The target was the RPW8 domain of At4g33300, a probable disease resistance protein from Arabidopsis thaliana. Its binding site ran along a helical stretch near the C-terminal end, where nonpolar side chains lay among arginines and aspartates. All structures and changes in binding described here came from computational modelling, and none was measured.

Target sequence: MAITDFFAGEIATELLKQLFTISTTAWRYKNTAKQLLTLIDSIRPTIKEIQYSGVELPAHRQAQIGMLFDTLEKGKKLTDKVLSSKRWNLYRQLTLARKMEKLEKTISNFLKNEVFTHILADVHHLRADTSVRLDRVDMSLDRVIQQVG

Starting minibinder sequence: NNPSDRGKSPSHRRMERYVLSKAKAYFREFLRAAARIRRKIARRGRKHRNDPVTAAAVRRTMREFDREYRSVLRQHKALIRRIRAR

Co-folded model of the target and the binder:
């Protein structure tokens, strides 16, 4: 996982560059490549968060991260094939376009689960925050009582 | 397929259940702790009812507690809505 985490930023950067090239040079893939650009660019903050997150990550988030990196790697291989494919091979072009659409759906599904990860972090923060707030009230009461003999 | 029936995959529903479970467990934890503190404030109010300065301070503490309690209720409710909206 640590080696995968190291390569994830590089893979995402390369994938963004290739998708930009595809979106400007290959009209068959233009709309799907633009959708993927938007989705993968939105993952950048998540990748950054993973790099700096603590050990508190639950096992399902670790699994989500692993699947995200696997999907990015598959996406890089797919965009390599799109850029290297011959335009005269229309059957291959259509097959690759279908695979690009499937990739977009897969990444979109990760973003839905990524939102749950942020909500789970908020659940944990609310628990900690409410504990502090209740302790503050309890201390205020104790201080009041101490003033009275 | 917009919106396809319920629009939620099995993996989405598993994550939703897990996050809801955590939110509910932590909220129950809060309710127990809040009940203990509220009872403590009430006891002190009864014990010091004949001391106007202390009684006023205990009433201020109860108002502070009520404000925090309502704030947590709102935050928990909003959190549940966010979980189910996804």
């Amino acid at each position: 996982m640590a080696i995968t985490d190291f390569f994830a930023g590089e893979i995402a950067t390369e994938l963004l560059k290739q998708l930009f090239t595809i979106s400007t040079t290959a009209w068959r893939y233009k709309n799907t490549a633009k959708q993927l650009l938007t989705l993968i660019d939105s993952i950048r903050p998540t990748i950054k968060e993973i790099q700096y997150s603590g050990v508190e990550l639950p096992a399902h988030r670790q699994a989500q991260i692993g699947m995200l990196f696997d999907t990015l790697e598959k996406g890089k291989k797919l965009t390599d094939k799109v850029l290297s494919s011959k335009r005269w091979n229309l059957y291959r072009q259509l097959t690759l376009a279908r695979k690009m659409e499937k990739l977009e759906k897969t990444i979109s599904n990760f973003l839905k689960n990524e939102v749950f990860t942020h909500i789970l972090a908020d659940v944990h923060h609310l628990r900690a925050d409410t504990s502090v707030r209740l302790d503050r009230v309890d201390m205020s009461l104790d201080r009041v009582i101490q003033q009275v003999g | 397929n917009n919106p396809s029936d319920r629009g939620k995959s099995p993996s989405h529903r598993r994550m939703e259940r897990y996050v809801l479970s955590k939110a509910k467990a932590y909220f129950r934890e809060f309710l127990r702790a809040a009940a203990r503190i509220r009872r403590k404030i009430a006891r002190r109010g009864r014990k010091h009812r004949n001391d106007p300065v202390t009684a006023a301070a205990v009433r201020r503490t109860m108002r502070e507690f009520d404000r925090e309690y309502r704030s947590v209720l709102r935050q928990h409710k909003a959190l549940i809505r966010r979980i189910r909206a996804r």

The 86-residue binder laid two helices along the site, from target V115 and F116 at one end, past V123 and L134, to L141 and V148 at the other. Each variant was made from, and compared with, the best design up to that point, called the parent.

The substitution I37V, in the binder's first helix, left predicted binding about the same. Isoleucine had rested against target L134, whereas the shorter valine only grazed V137. New contacts elsewhere, including a salt bridge from binder K22 to target E56, may have offset the loss.

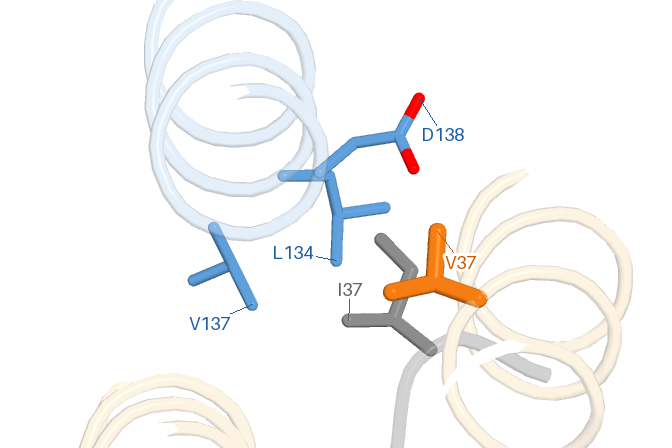
I37V near target L134, V137 and D138, with the old side chain in gray, the new one in orange and target residues in blue. In every panel, a dashed line is a polar contact in that particular model; only those that persist from model to model count as bonds in the text.

Q75V, in the second helix, also made little difference to predicted binding. Valine kept glutamine's contact with target L126 but could not form its hydrogen bond to R133, suggesting that this bond was dispensable.

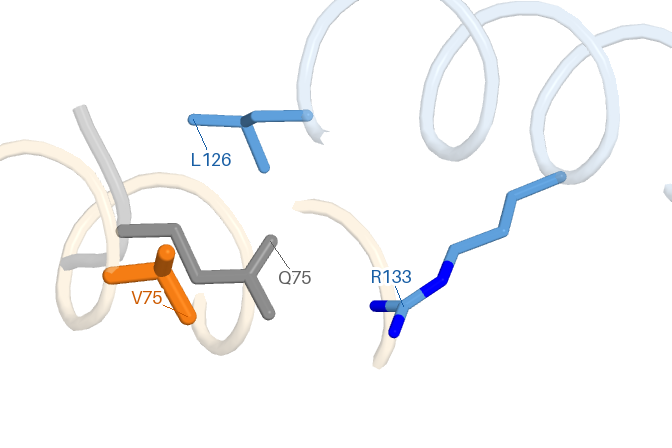
Q75V beside target L126 and R133.

A variant combining A23N, Y26W and F65Y was predicted to bind about as well as the parent. Asparagine stayed against target V123, and tryptophan added target L126 and T130 to the contacts of position 26. The tyrosine at 65, however, lost target L134 and only brushed V137, so gains and losses may have cancelled.

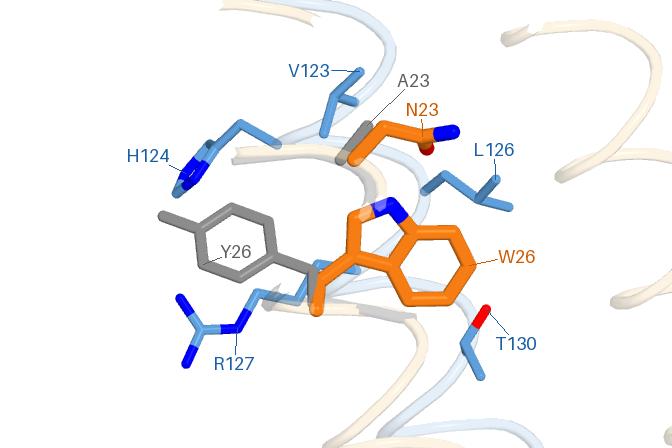
Y26W and A23N with target V123, H124, L126, R127 and T130.

F65V alone was predicted to bind far worse. Phenylalanine had reached from the second helix to target L134 and V137, and with valine the binder could not be placed reliably on the target. Since tyrosine had been tolerated in combination, the position probably needed a large aromatic ring.

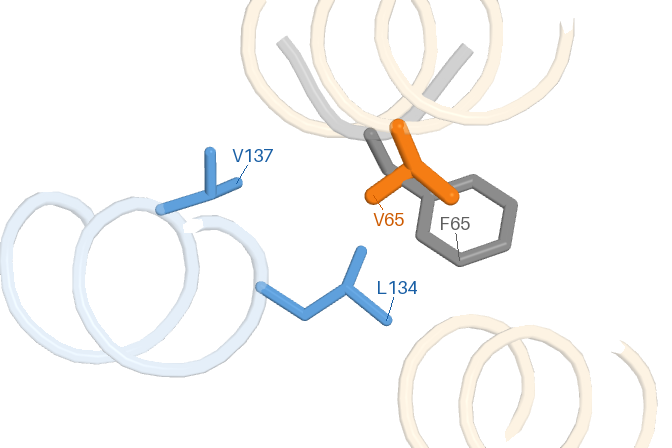
F65V near target L134 and V137, with the parent overlaid on the variant's pose.

Together, I37F, R44E and V72Y left predicted binding essentially unchanged. Position 37 exchanged target L134 for V137 and D138, position 44 kept target I145 but lost L141, and the tyrosine at 72 touched target L126 as well as T130. The individual effects could not be separated.

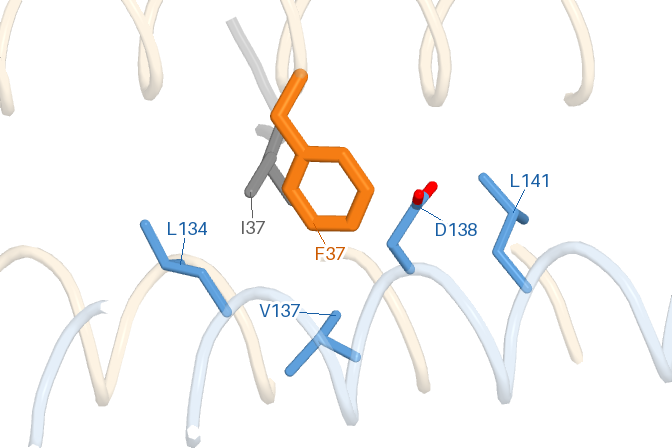
I37F among target L134, V137, D138 and L141.

With T54S, predicted binding was again similar to the parent's. Threonine in the second helix had lain against target V148, which serine, lacking the methyl group, scarcely reached. This contact at the edge of the site appeared to matter little.

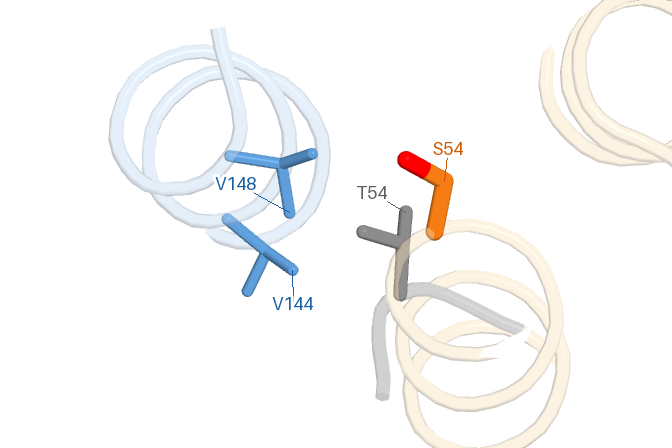
T54S beside target V144 and V148.

I37L was predicted to strengthen binding. Leucine retained isoleucine's contact with target L134 and added V137 and D138, although binder F65 lost V137. Leucine branches farther from the backbone and generally suits helices, and its shape may have let it span a patch that valine and phenylalanine had covered only partly. This variant became the parent.

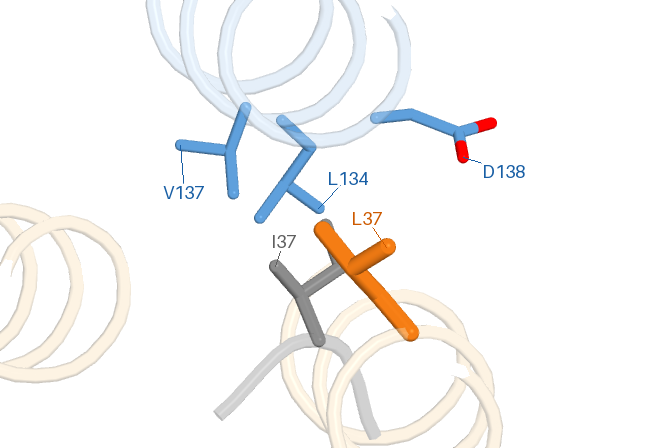
I37L with target L134, V137 and D138.

R86L, at the binder's C-terminus, had no appreciable effect on predicted binding. Leucine kept arginine's contacts with target V115 and F116 and added I119. A nonpolar side chain suited these neighbours, but a terminal loop residue may have been too mobile to benefit.

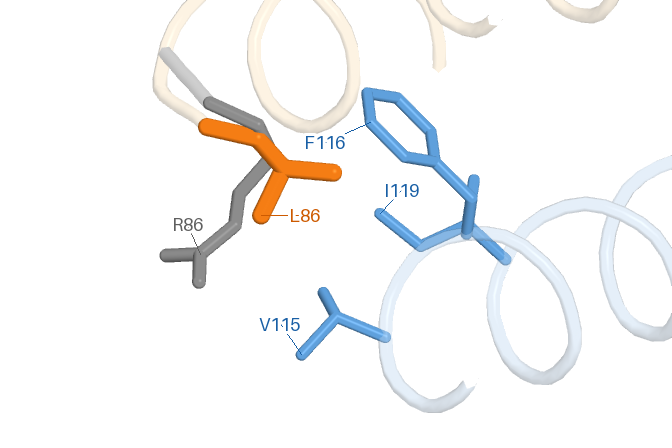
R86L near target V115, F116 and I119.

The M15Q variant was predicted to bind much like the parent. Methionine in the first helix had touched target P58, R61 and F116, while the more polar glutamine kept only F116. The two contacts outside the main site therefore seemed to contribute little.

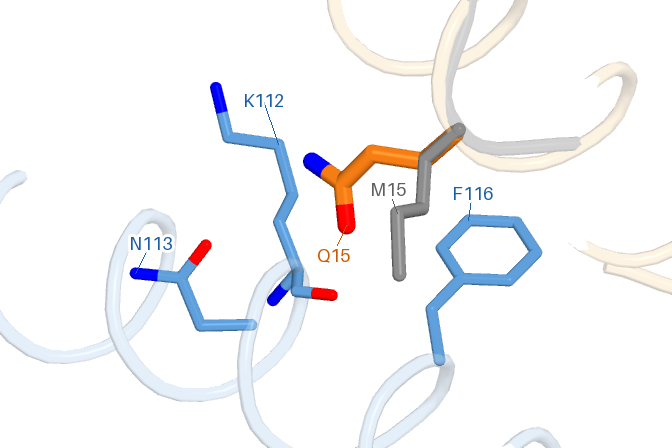
M15Q near target K112, N113 and F116, with the parent overlaid on the variant's pose.

Combining Y26S, L37Y and K40R was predicted to weaken binding greatly. In the parent, binder Y26 had covered target V123, H124 and R127, binder L37 had occupied the patch around target L134, and binder K40 had formed salt bridges with target D138 and D142. The variant gave no trustworthy model of the complex. Loss of the ring at 26 or crowding at 37 was a plausible cause, but no single substitution could be blamed.

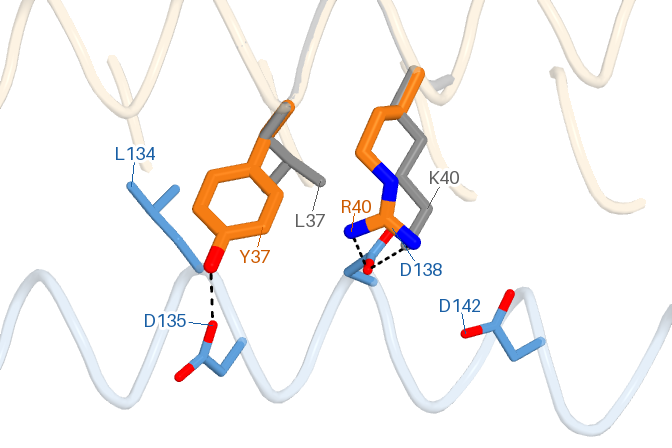
L37Y and K40R near target L134, D135, D138 and D142, with the parent overlaid on the variant's pose.

The V72L variant was predicted to bind more tightly. Valine had touched only target T130, whereas the longer leucine also reached R133 and L134. Nearby, binder H76 gained contact with target L126 and a hydrogen bond to T130. Fuller packing at the centre of the site apparently outweighed the losses, which included binder Q75's hydrogen bond and binder F65's contact with target L134. V72L was carried forward with I37L.

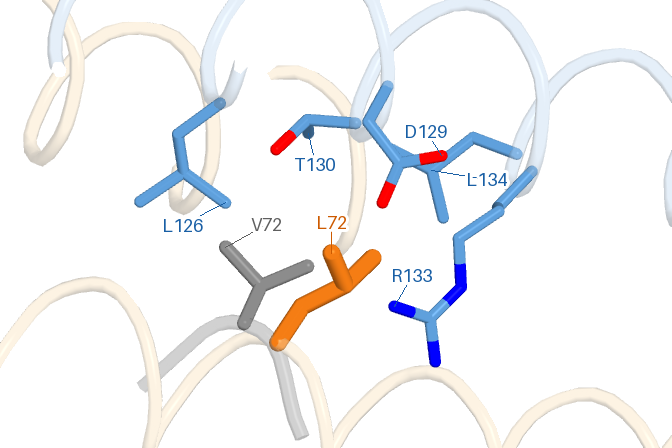
V72L among target L126, D129, T130, R133 and L134.

Predicted binding was weaker with V19W. Tryptophan kept valine's contact with target L120 and added P58, R61 and F116, but binder Y18 and A23 lost target L120 and V123, respectively. The bulky ring may have pushed its neighbours in the first helix off the surface.

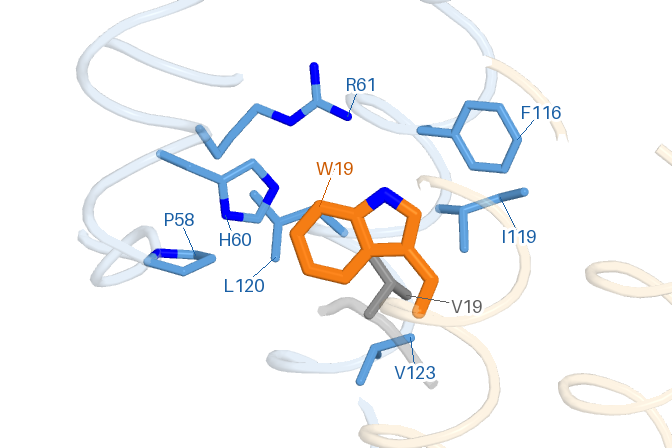
V19W with target P58, H60, R61, F116, I119, L120 and V123.

Q75E was predicted neither to boost nor to diminish binding appreciably. Glutamate stayed against target L126 and formed a salt bridge with R133, but also lay close to the negatively charged target D129. Attraction and repulsion may have balanced.

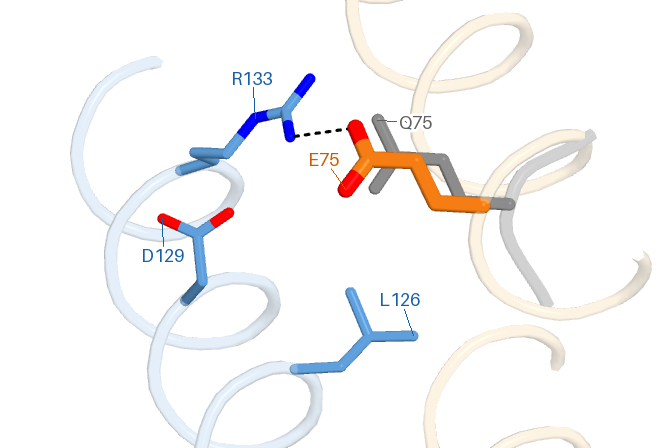
Q75E beside target L126, D129 and R133.

A variant carrying M15L, E16R and R44V was predicted to bind slightly better. Positions 15 and 16 both remained on target F116, the former losing R61, and valine preserved arginine's contacts with target L141 and I145. Gains appeared elsewhere, including a hydrogen bond from binder E64 to target S140. The contacts did not single out a cause, and all three substitutions passed into the parent.

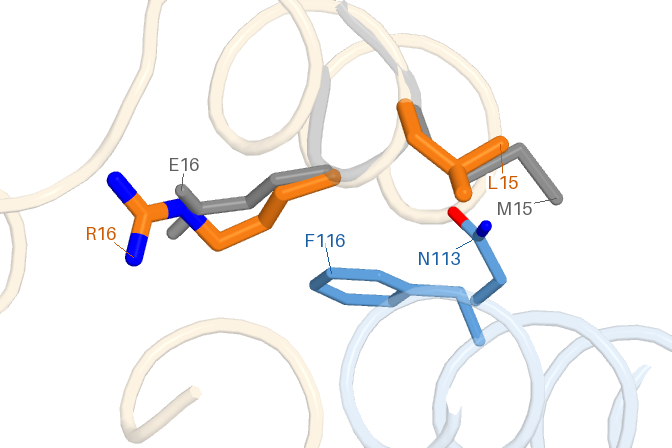
M15L and E16R near target N113 and F116, with the parent overlaid on the variant's pose.

Introducing L37M, K40F and I83V together left predicted binding about level. Methionine reached the same target residues as leucine. Phenylalanine gave up lysine's salt bridges but lay against target L141 and I145, while valine at 83 loosened the contact with target I119. Added nonpolar packing may have compensated for the lost charge pairs.

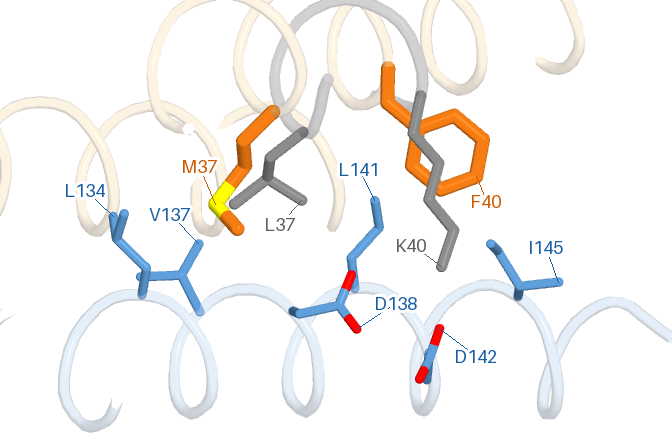
L37M and K40F with target L134, V137, D138, L141, D142 and I145.

The best design overall carried M15L, E16R, I37L, R44V and V72L, and was predicted to bind far better than the starting minibinder.

Final sequence: NNPSDRGKSPSHRRLRRYVLSKAKAYFREFLRAAARLRRKIARVGRKHRNDPVTAAAVRRTMREFDREYRSLLRQHKALIRRIRAR

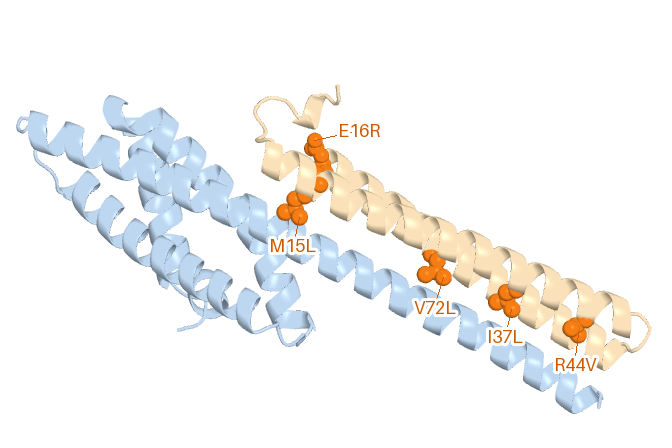
The final complex, with the target in pale blue, the binder in pale orange and side chains that differ from the start as orange spheres.

For this target, the predictions favored leucines at binder positions 37 and 72, converging from both helices on target L134 and its neighbours. They also favored an aromatic residue at 65, perhaps to support the binder's own fold, since its target contacts came and went among the improved variants. Around this centre, the best design kept binder Y26 against target V123 and paired binder E29, K40, E68 and R82 with opposite charges, although none of these was tested alone. Positions 15, 54, 75 and 86 tolerated the substitutions tried. The predictions argued against a small side chain at 65, a bulky ring at 19 and the combination of Y26S, L37Y and K40R, and they did not reliably reward extra contacts or a salt bridge placed beside a like charge.